Substitutions in a nanobody designed against RuvC

The target was the bacterial crossover junction endodeoxyribonuclease RuvC: MNRIILGVDPGSRATGYGLIAATGESLLHLESGFIALPAQLSHSQRLARIYQRLESLISRYNPEALAVEAVFLAHNVQSALKLGQVRGVVLLAAGQADIPVFEYSPLTLKKAIVGYGQATKTQVLLMVENLLGLTLNNHNTADALALSLCHHFHSRWPQRSVSPAAI

The starting nanobody, numbered sequentially along its chain, was: QLQLVESGGGLVQPGGSLRLSCEASGFTFSKSADGWYRQAPGKQRELVAYILPDGSAIYADSVKGRFTISRDNAKNTVYLQMNSLRPEDTAIYYCAKFVRIRPGYVNIYWGKGTPVTVSS

This is the structural model for those sequences.
Amino acid sequence: MNRIILGVDPGSRATGYGLIAATGESLLHLESGFIALPAQLSHSQRLARIYQRLESLISRYNPEALAVEAVFLAHNVQSALKLGQVRGVVLLAAGQADIPVFEYSPLTLKKAIVGYGQATKTQVLLMVENLLGLTLNNHNTADALALSLCHHFHSRWPQRSVSPAAI
Amino acid sequence: QLQLVESGGGLVQPGGSLRLSCEASGFTFSKSADGWYRQAPGKQRELVAYILPDGSAIYADSVKGRFTISRDNAKNTVYLQMNSLRPEDTAIYYCAKFVRIRPGYVNIYWGKGTPVTVSS
Repeated sequence: MNRIILGVDPGSRATGYGLIAATGESLLHLESGFIALPAQLSHSQRLARIYQRLESLISRYNPEALAVEAVFLAHNVQSALKLGQVRGVVLLAAGQADIPVFEYSPLTLKKAIVGYGQATKTQVLLMVENLLGLTLNNHNTADALALSLCHHFHSRWPQRSVSPAAI
Repeated sequence: QLQLVESGGGLVQPGGSLRLSCEASGFTFSKSADGWYRQAPGKQRELVAYILPDGSAIYADSVKGRFTISRDNAKNTVYLQMNSLRPEDTAIYYCAKFVRIRPGYVNIYWGKGTPVTVSS
């Protein structure tokens, strides 16, 4: 049975998204990209566009899970607040559709996709390209697809037969 | 009929070496990444190593510097040379072939597994 997973890599300038349908024996890319936000948009207008795009993707594909990067300390408070607001929009979109959300740290994602936690973004992109048979030219897109793959691998091969918990 | 058959596992003492082989049959062609995974009792199956179509290799932290993946395309065989083995390397080792069917669609073929036991 196919599981449709939506990965979201939130960012205030660009938010990546990636949708896959996956089984233990196949990986199918459905759609991926990033939400480009023109520089002239206000922050509230940027949040609205992110929400609208996610709502559209969720309505179209009806994913059973949303995977998002876990929160960690940023270099400064203003960046952390803006990122938190984008993450809030992502959580809202999933919550309105009654879709469970799963968080993955950069360490967990890199170990699952590349095999070690200090992998570079280029190594993550290369591995995502090979796992899905794609050519990618954007790290935001690759990171979002990596999140959906990471969720698939954690839920397909759970430790002690326990699936990861939703937040 | 597409099949992957692992061989080369067994019982070995700590510090010892083993060479695993994964022979592919029934494949006519494909661009693929090949890999080794392992699963210990009660644990999640984890990535050990990949070899990419261009021949470059990727290793898990736990095996880096001790294991080497290689491929002989003429024999349709992927190898895992395991050196300096430790008790925590004890697991069933599975080979996997990620076969590109078309852009964005990849089939995963798994071997049946070969057990490796590292103990004195």

Every structure and binding outcome described here was computed rather than measured.

The first mutant carried R100V in CDR3. Of the two, the starting design and this mutant, the better predicted binder was the mutant. Both side chains lay against target G133, so the contacts did not explain the gain. A compact, uncharged residue may have suited this loop better than a long, flexible cation. R100V was carried forward as the running best.

The substitution I108Y, also in CDR3, brought a predicted loss in complex formation. Isoleucine had rested on target E25, S26 and L27. Tyrosine kept these contacts and added hydrogen bonds to target H152 and the G24 backbone, while binder W110 lost its own bond to G24. The added bonds evidently did not make the larger side chain a better fit, and I108 stayed.

After P53S in CDR2, the predicted affinity was about the same. Proline had only grazed target N130, whereas serine formed a hydrogen bond with it. Such a bond often gains little because it replaces bonds to water. P53 was retained.

The next mutant combined Y50T and I58V in CDR2 with P103Q in CDR3. Neither it nor the running best was clearly the better predicted binder. Threonine still met target M127, valine kept target V114 but lost M127, and binder position 103 remained peripheral. The ring of binder Y50 thus seemed dispensable, at least in this combination. None of the substitutions was kept.

Y59F in CDR2, with G104L and V106Y in CDR3, caused a large loss in predicted binding and was discarded. The complex could not be modelled reliably. In the running best, binder G104 had made backbone hydrogen bonds with target H29, L132 and G133, and binder V106 with target L27. Bulkier side chains may have disrupted this close pairing, though no single substitution could be blamed.

After V106I alone, the computed affinity was essentially unchanged. Isoleucine preserved the backbone bond to target L27 and the contact with L132, and also reached target L131. Elsewhere, losses that included the bond from binder G104 to target G133 may have offset this extra hydrophobic contact. V106 stayed.

Between the running best and a mutant carrying Y50G, V100L and P103K, the predictions favored the running best. Leucine still lay against target G133 and lysine only brushed the same loop, but glycine gave up the contact with target M127. Removing the side chain at binder position 50 was a plausible cause, although it was not tested alone. The mutant was dropped.

For I58F in CDR2, the predicted consequence was a gain in complex formation. Isoleucine had touched target V114 and M127, and phenylalanine extended this to L126. Binder L52 also reached target M127, and binder D61 gained a hydrogen bond to the target G117 backbone. The ring probably covered this hydrophobic helical surface more fully. I58F joined R100V in the running best.

After P103L, G104Y and I108N in CDR3, the expected affinity was far lower, and no dependable placement on the target emerged. Tyrosine may have crowded the backbone pairing at binder position 104, and polar asparagine may have been a poor partner for target L27. The effects could not be separated, and none of the substitutions was kept.

Another mutant joined Y50L and L52F in CDR2 to Y105F in CDR3. The running best was by far the better predicted binder and was retained. Binder position 50 kept target M127 but lost L131, while binder F105 met target L28 as tyrosine had. Neither F52 nor F58 of the binder touched target L126 any longer, and framework Q44 lost target W157 and Q159. Disturbed CDR2 packing was a possible explanation.

Y50E on its own produced a large predicted loss in complex formation, leaving no trustworthy model of the complex. Tyrosine had rested on target M127 and L131. Burying a carboxylate against such nonpolar side chains is costly, which could explain why glutamate fared badly where neutral threonine had been tolerated. Y50 stayed.

After K31N and A33V in CDR1, together with P103R in CDR3, the predicted affinity was higher. Valine reached target N130, where alanine had made no lasting contact. Binder position 31 stayed off the target, and arginine, like proline, only skimmed target L132, G133 and L134. The valine contact offered the most visible explanation, but no mutant isolated it. All three substitutions entered the running best.

Set against a mutant with V33Q, Y50D and V106I, the running best was predicted to bind far better and was kept. The mutant could not be placed on the target with confidence. V106I alone had made little difference, and aspartate repeated the negative charge of Y50E near target M127. That charge was a likely contributor, although V33Q might also have mattered.

G104T led to a large loss in modelled binding. Threonine kept the backbone bonds to target H29 and G133 and made contact with H29 and L134, but the backbone bond to target L132 disappeared. Glycine, lacking a side chain, probably allowed a conformation or closeness of approach that larger residues could not match. G104 was retained.

After I108L, the predicted affinity was lower. Leucine kept the backbone bond to target E25 but lost the packing against E25, S26 and L27. Since the two residues are isomers, this pointed to shape: the beta-branched isoleucine seemed to fit along the target strand better than either leucine or tyrosine. I108 stayed.

Of the running best and the CDR2 mutant Y59F, neither was clearly the better predicted binder. Both rings made only glancing contact with target G115 and Y116, so the hydroxyl appeared to contribute little. The substitution was not adopted.

The best design overall carried K31N, A33V, I58F, R100V and P103R, and was predicted to bind far better than the start, with a confidently modelled interface: QLQLVESGGGLVQPGGSLRLSCEASGFTFSNSVDGWYRQAPGKQRELVAYILPDGSAFYADSVKGRFTISRDNAKNTVYLQMNSLRPEDTAIYYCAKFVVIRRGYVNIYWGKGTPVTVSS

For comparison, the substitutions are gathered here in the order they were tried.

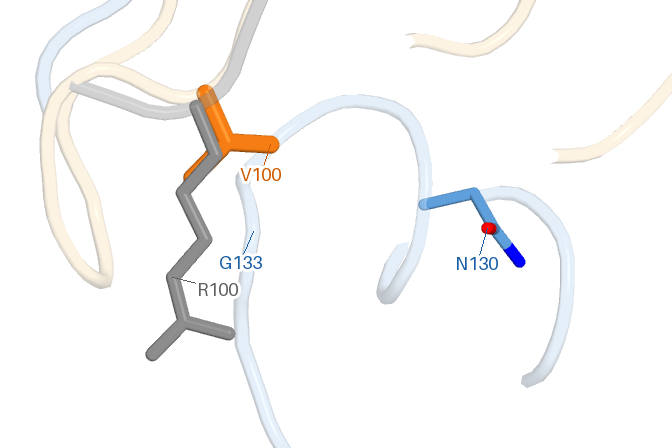
R100V near target N130 and G133, with the old side chain in gray, the new one in orange and target residues in blue. Only one of the repeated predictions is pictured each time, with dashes for its possible hydrogen bonds; some don't hold up in repeat predictions, and the text doesn't count them.



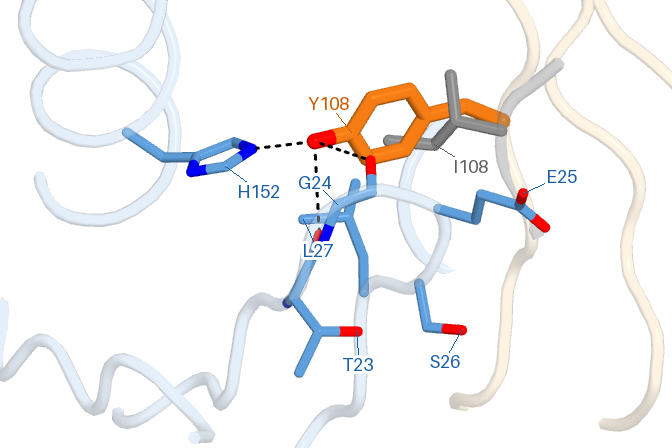
I108Y with target G24, E25, S26, L27 and H152.



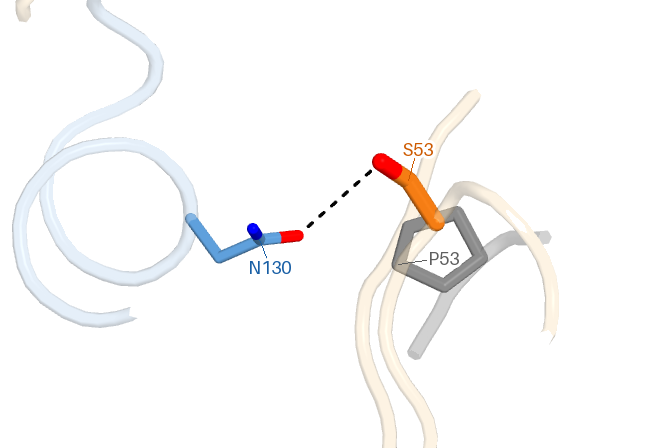
P53S beside target N130.



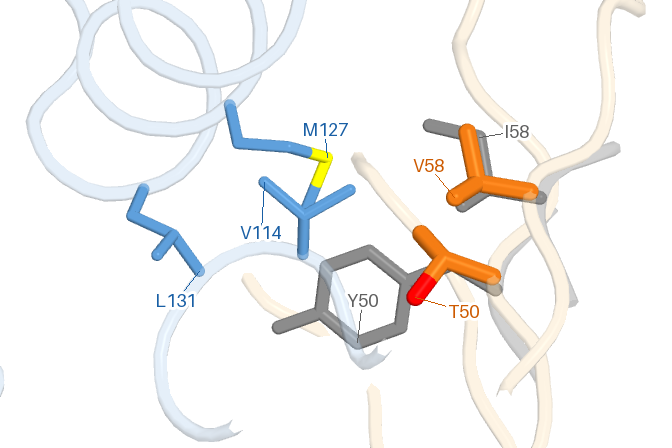
Y50T and I58V with target V114, M127 and L131.



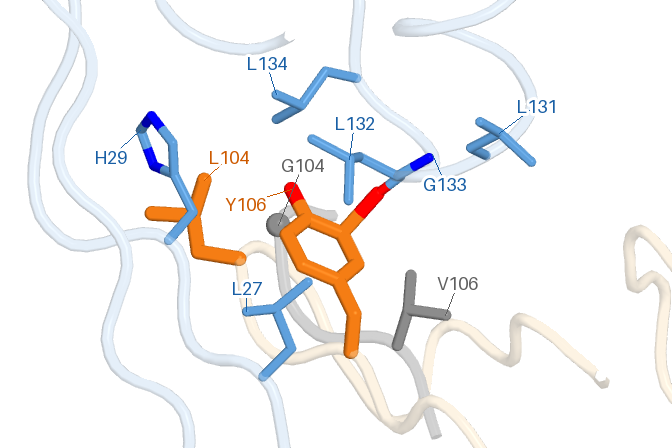
G104L and V106Y with target L27, H29, L132 and G133.



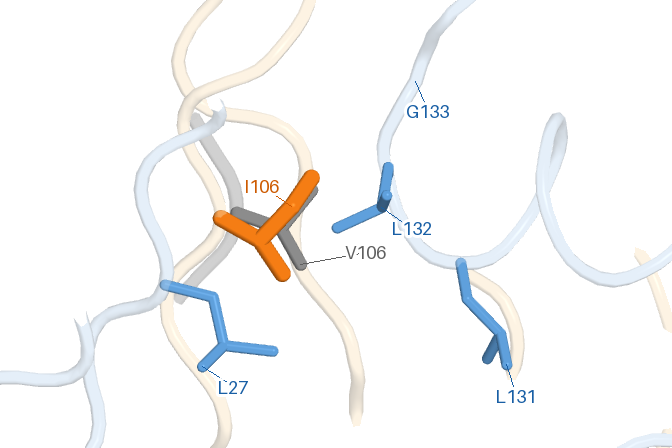
V106I with target L27, L131 and L132.



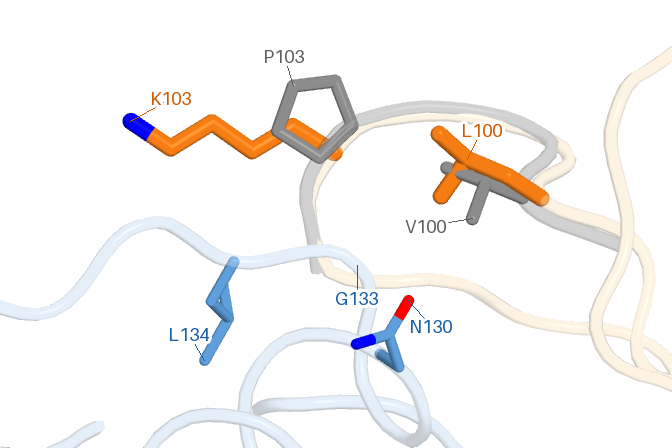
V100L and P103K near target N130, G133 and L134.



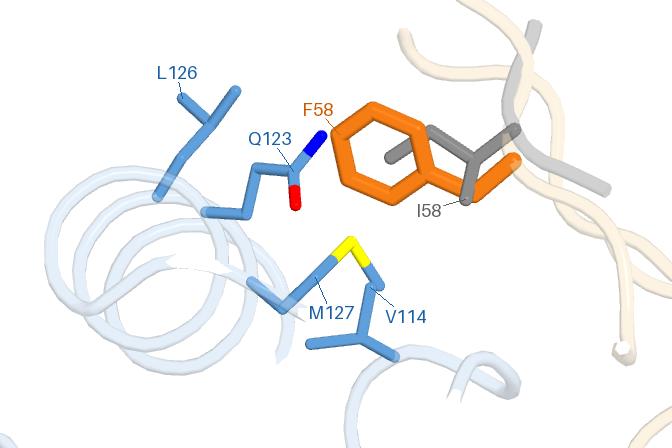
I58F with target V114, Q123, L126 and M127.



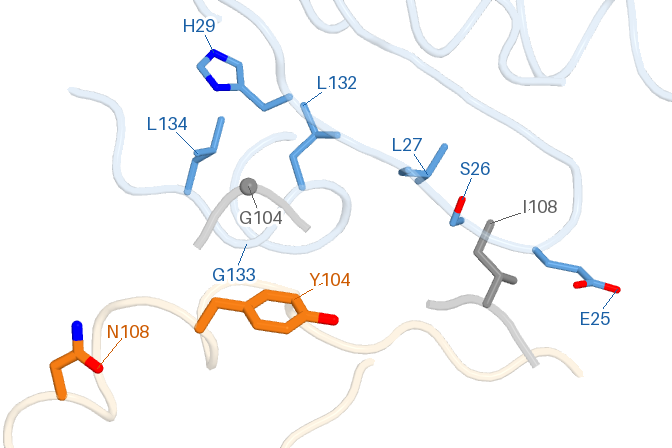
G104Y and I108N overlaid on the earlier design's pose, with target E25, L27, H29 and L132.



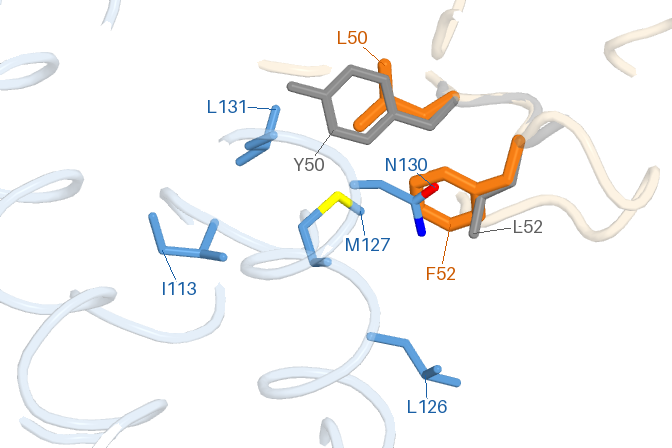
Y50L and L52F with target L126, M127, N130 and L131.



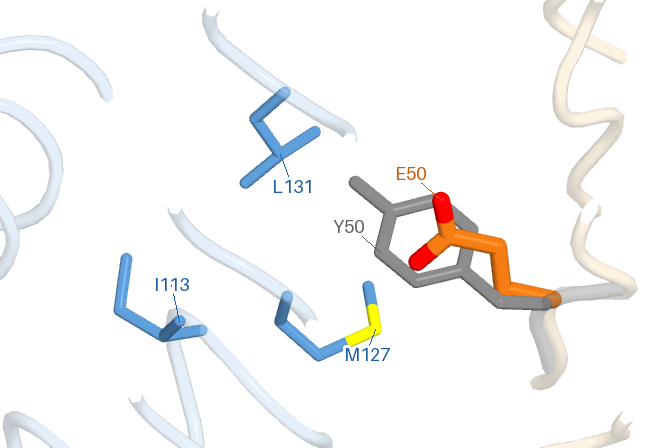
Y50E overlaid on the earlier design's pose, with target I113, M127 and L131.



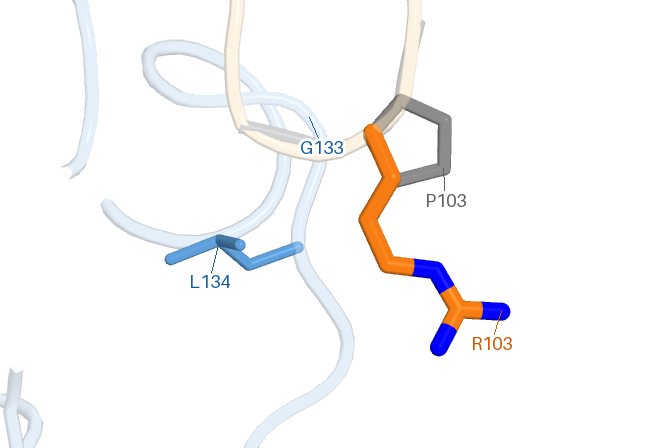
P103R near target G133 and L134.



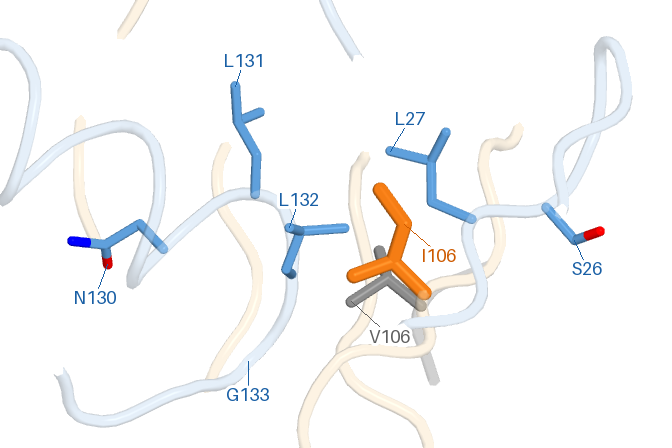
V106I overlaid on the earlier design's pose, with target L27, L131 and L132.



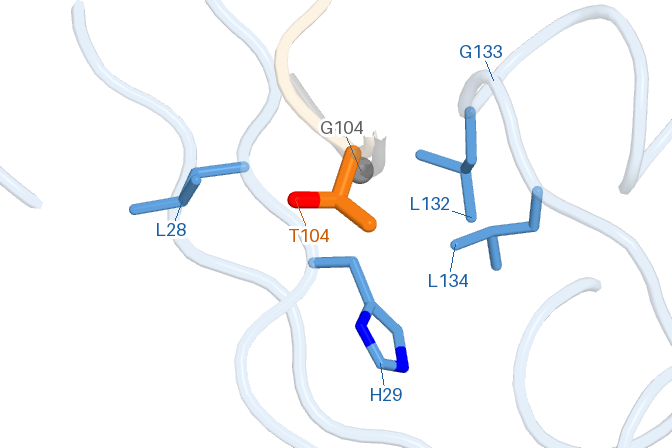
G104T with target H29, L132, G133 and L134.



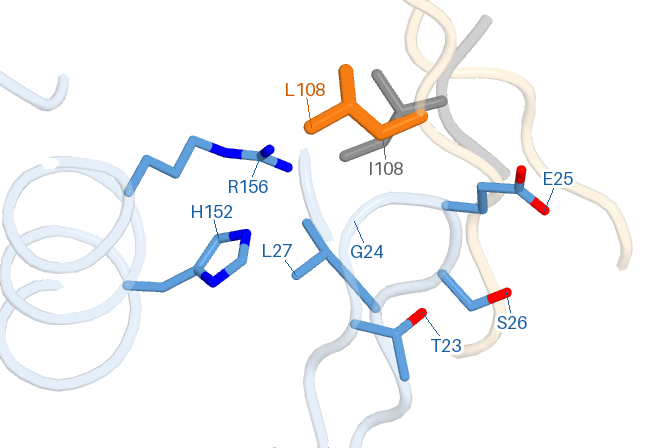
I108L with target G24, E25, S26 and L27.



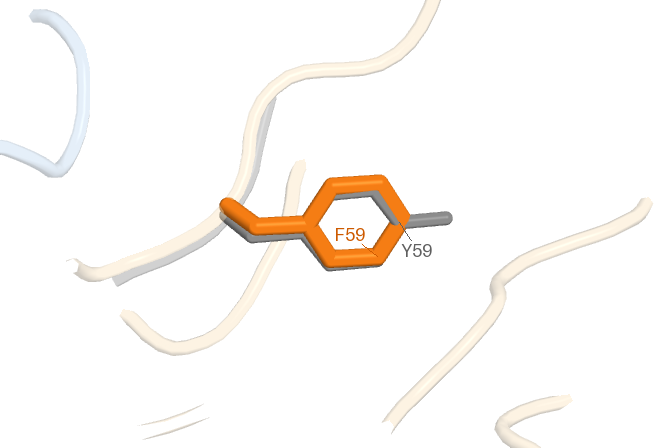
Y59F, with no target residue near enough to be drawn.



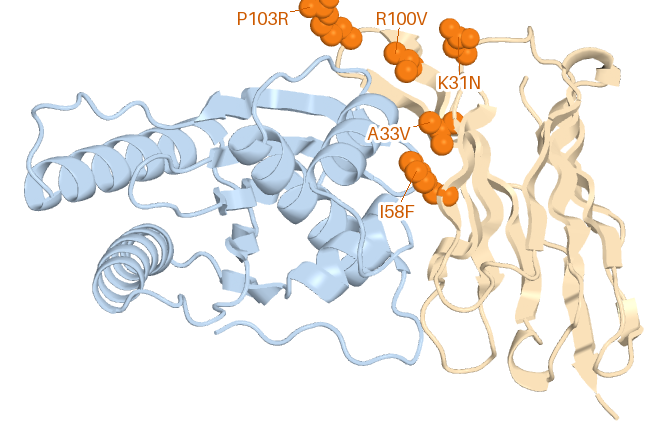
The whole final complex, with the target in pale blue, the binder in pale orange and side chains that differ from the start as orange spheres.

The predictions favored a binder that engaged two parts of RuvC. CDR3 paired its backbone with target E25, L27, H29, L132 and G133, and did best with glycine at 104, valine or isoleucine at 106, isoleucine at 108 and valine rather than arginine at 100. CDR2 covered the hydrophobic surface around target V114, L126 and M127, with phenylalanine at 58, leucine at 52 and an uncharged residue such as tyrosine at 50. Binder N31, V33 and R103 were favored as a group, while positions 53 and 59 tolerated the changes tried. The changes to avoid in the binder were a side chain at 104, a negative charge at 50, leucine or tyrosine at 108, and the combination of Y50L, L52F and Y105F.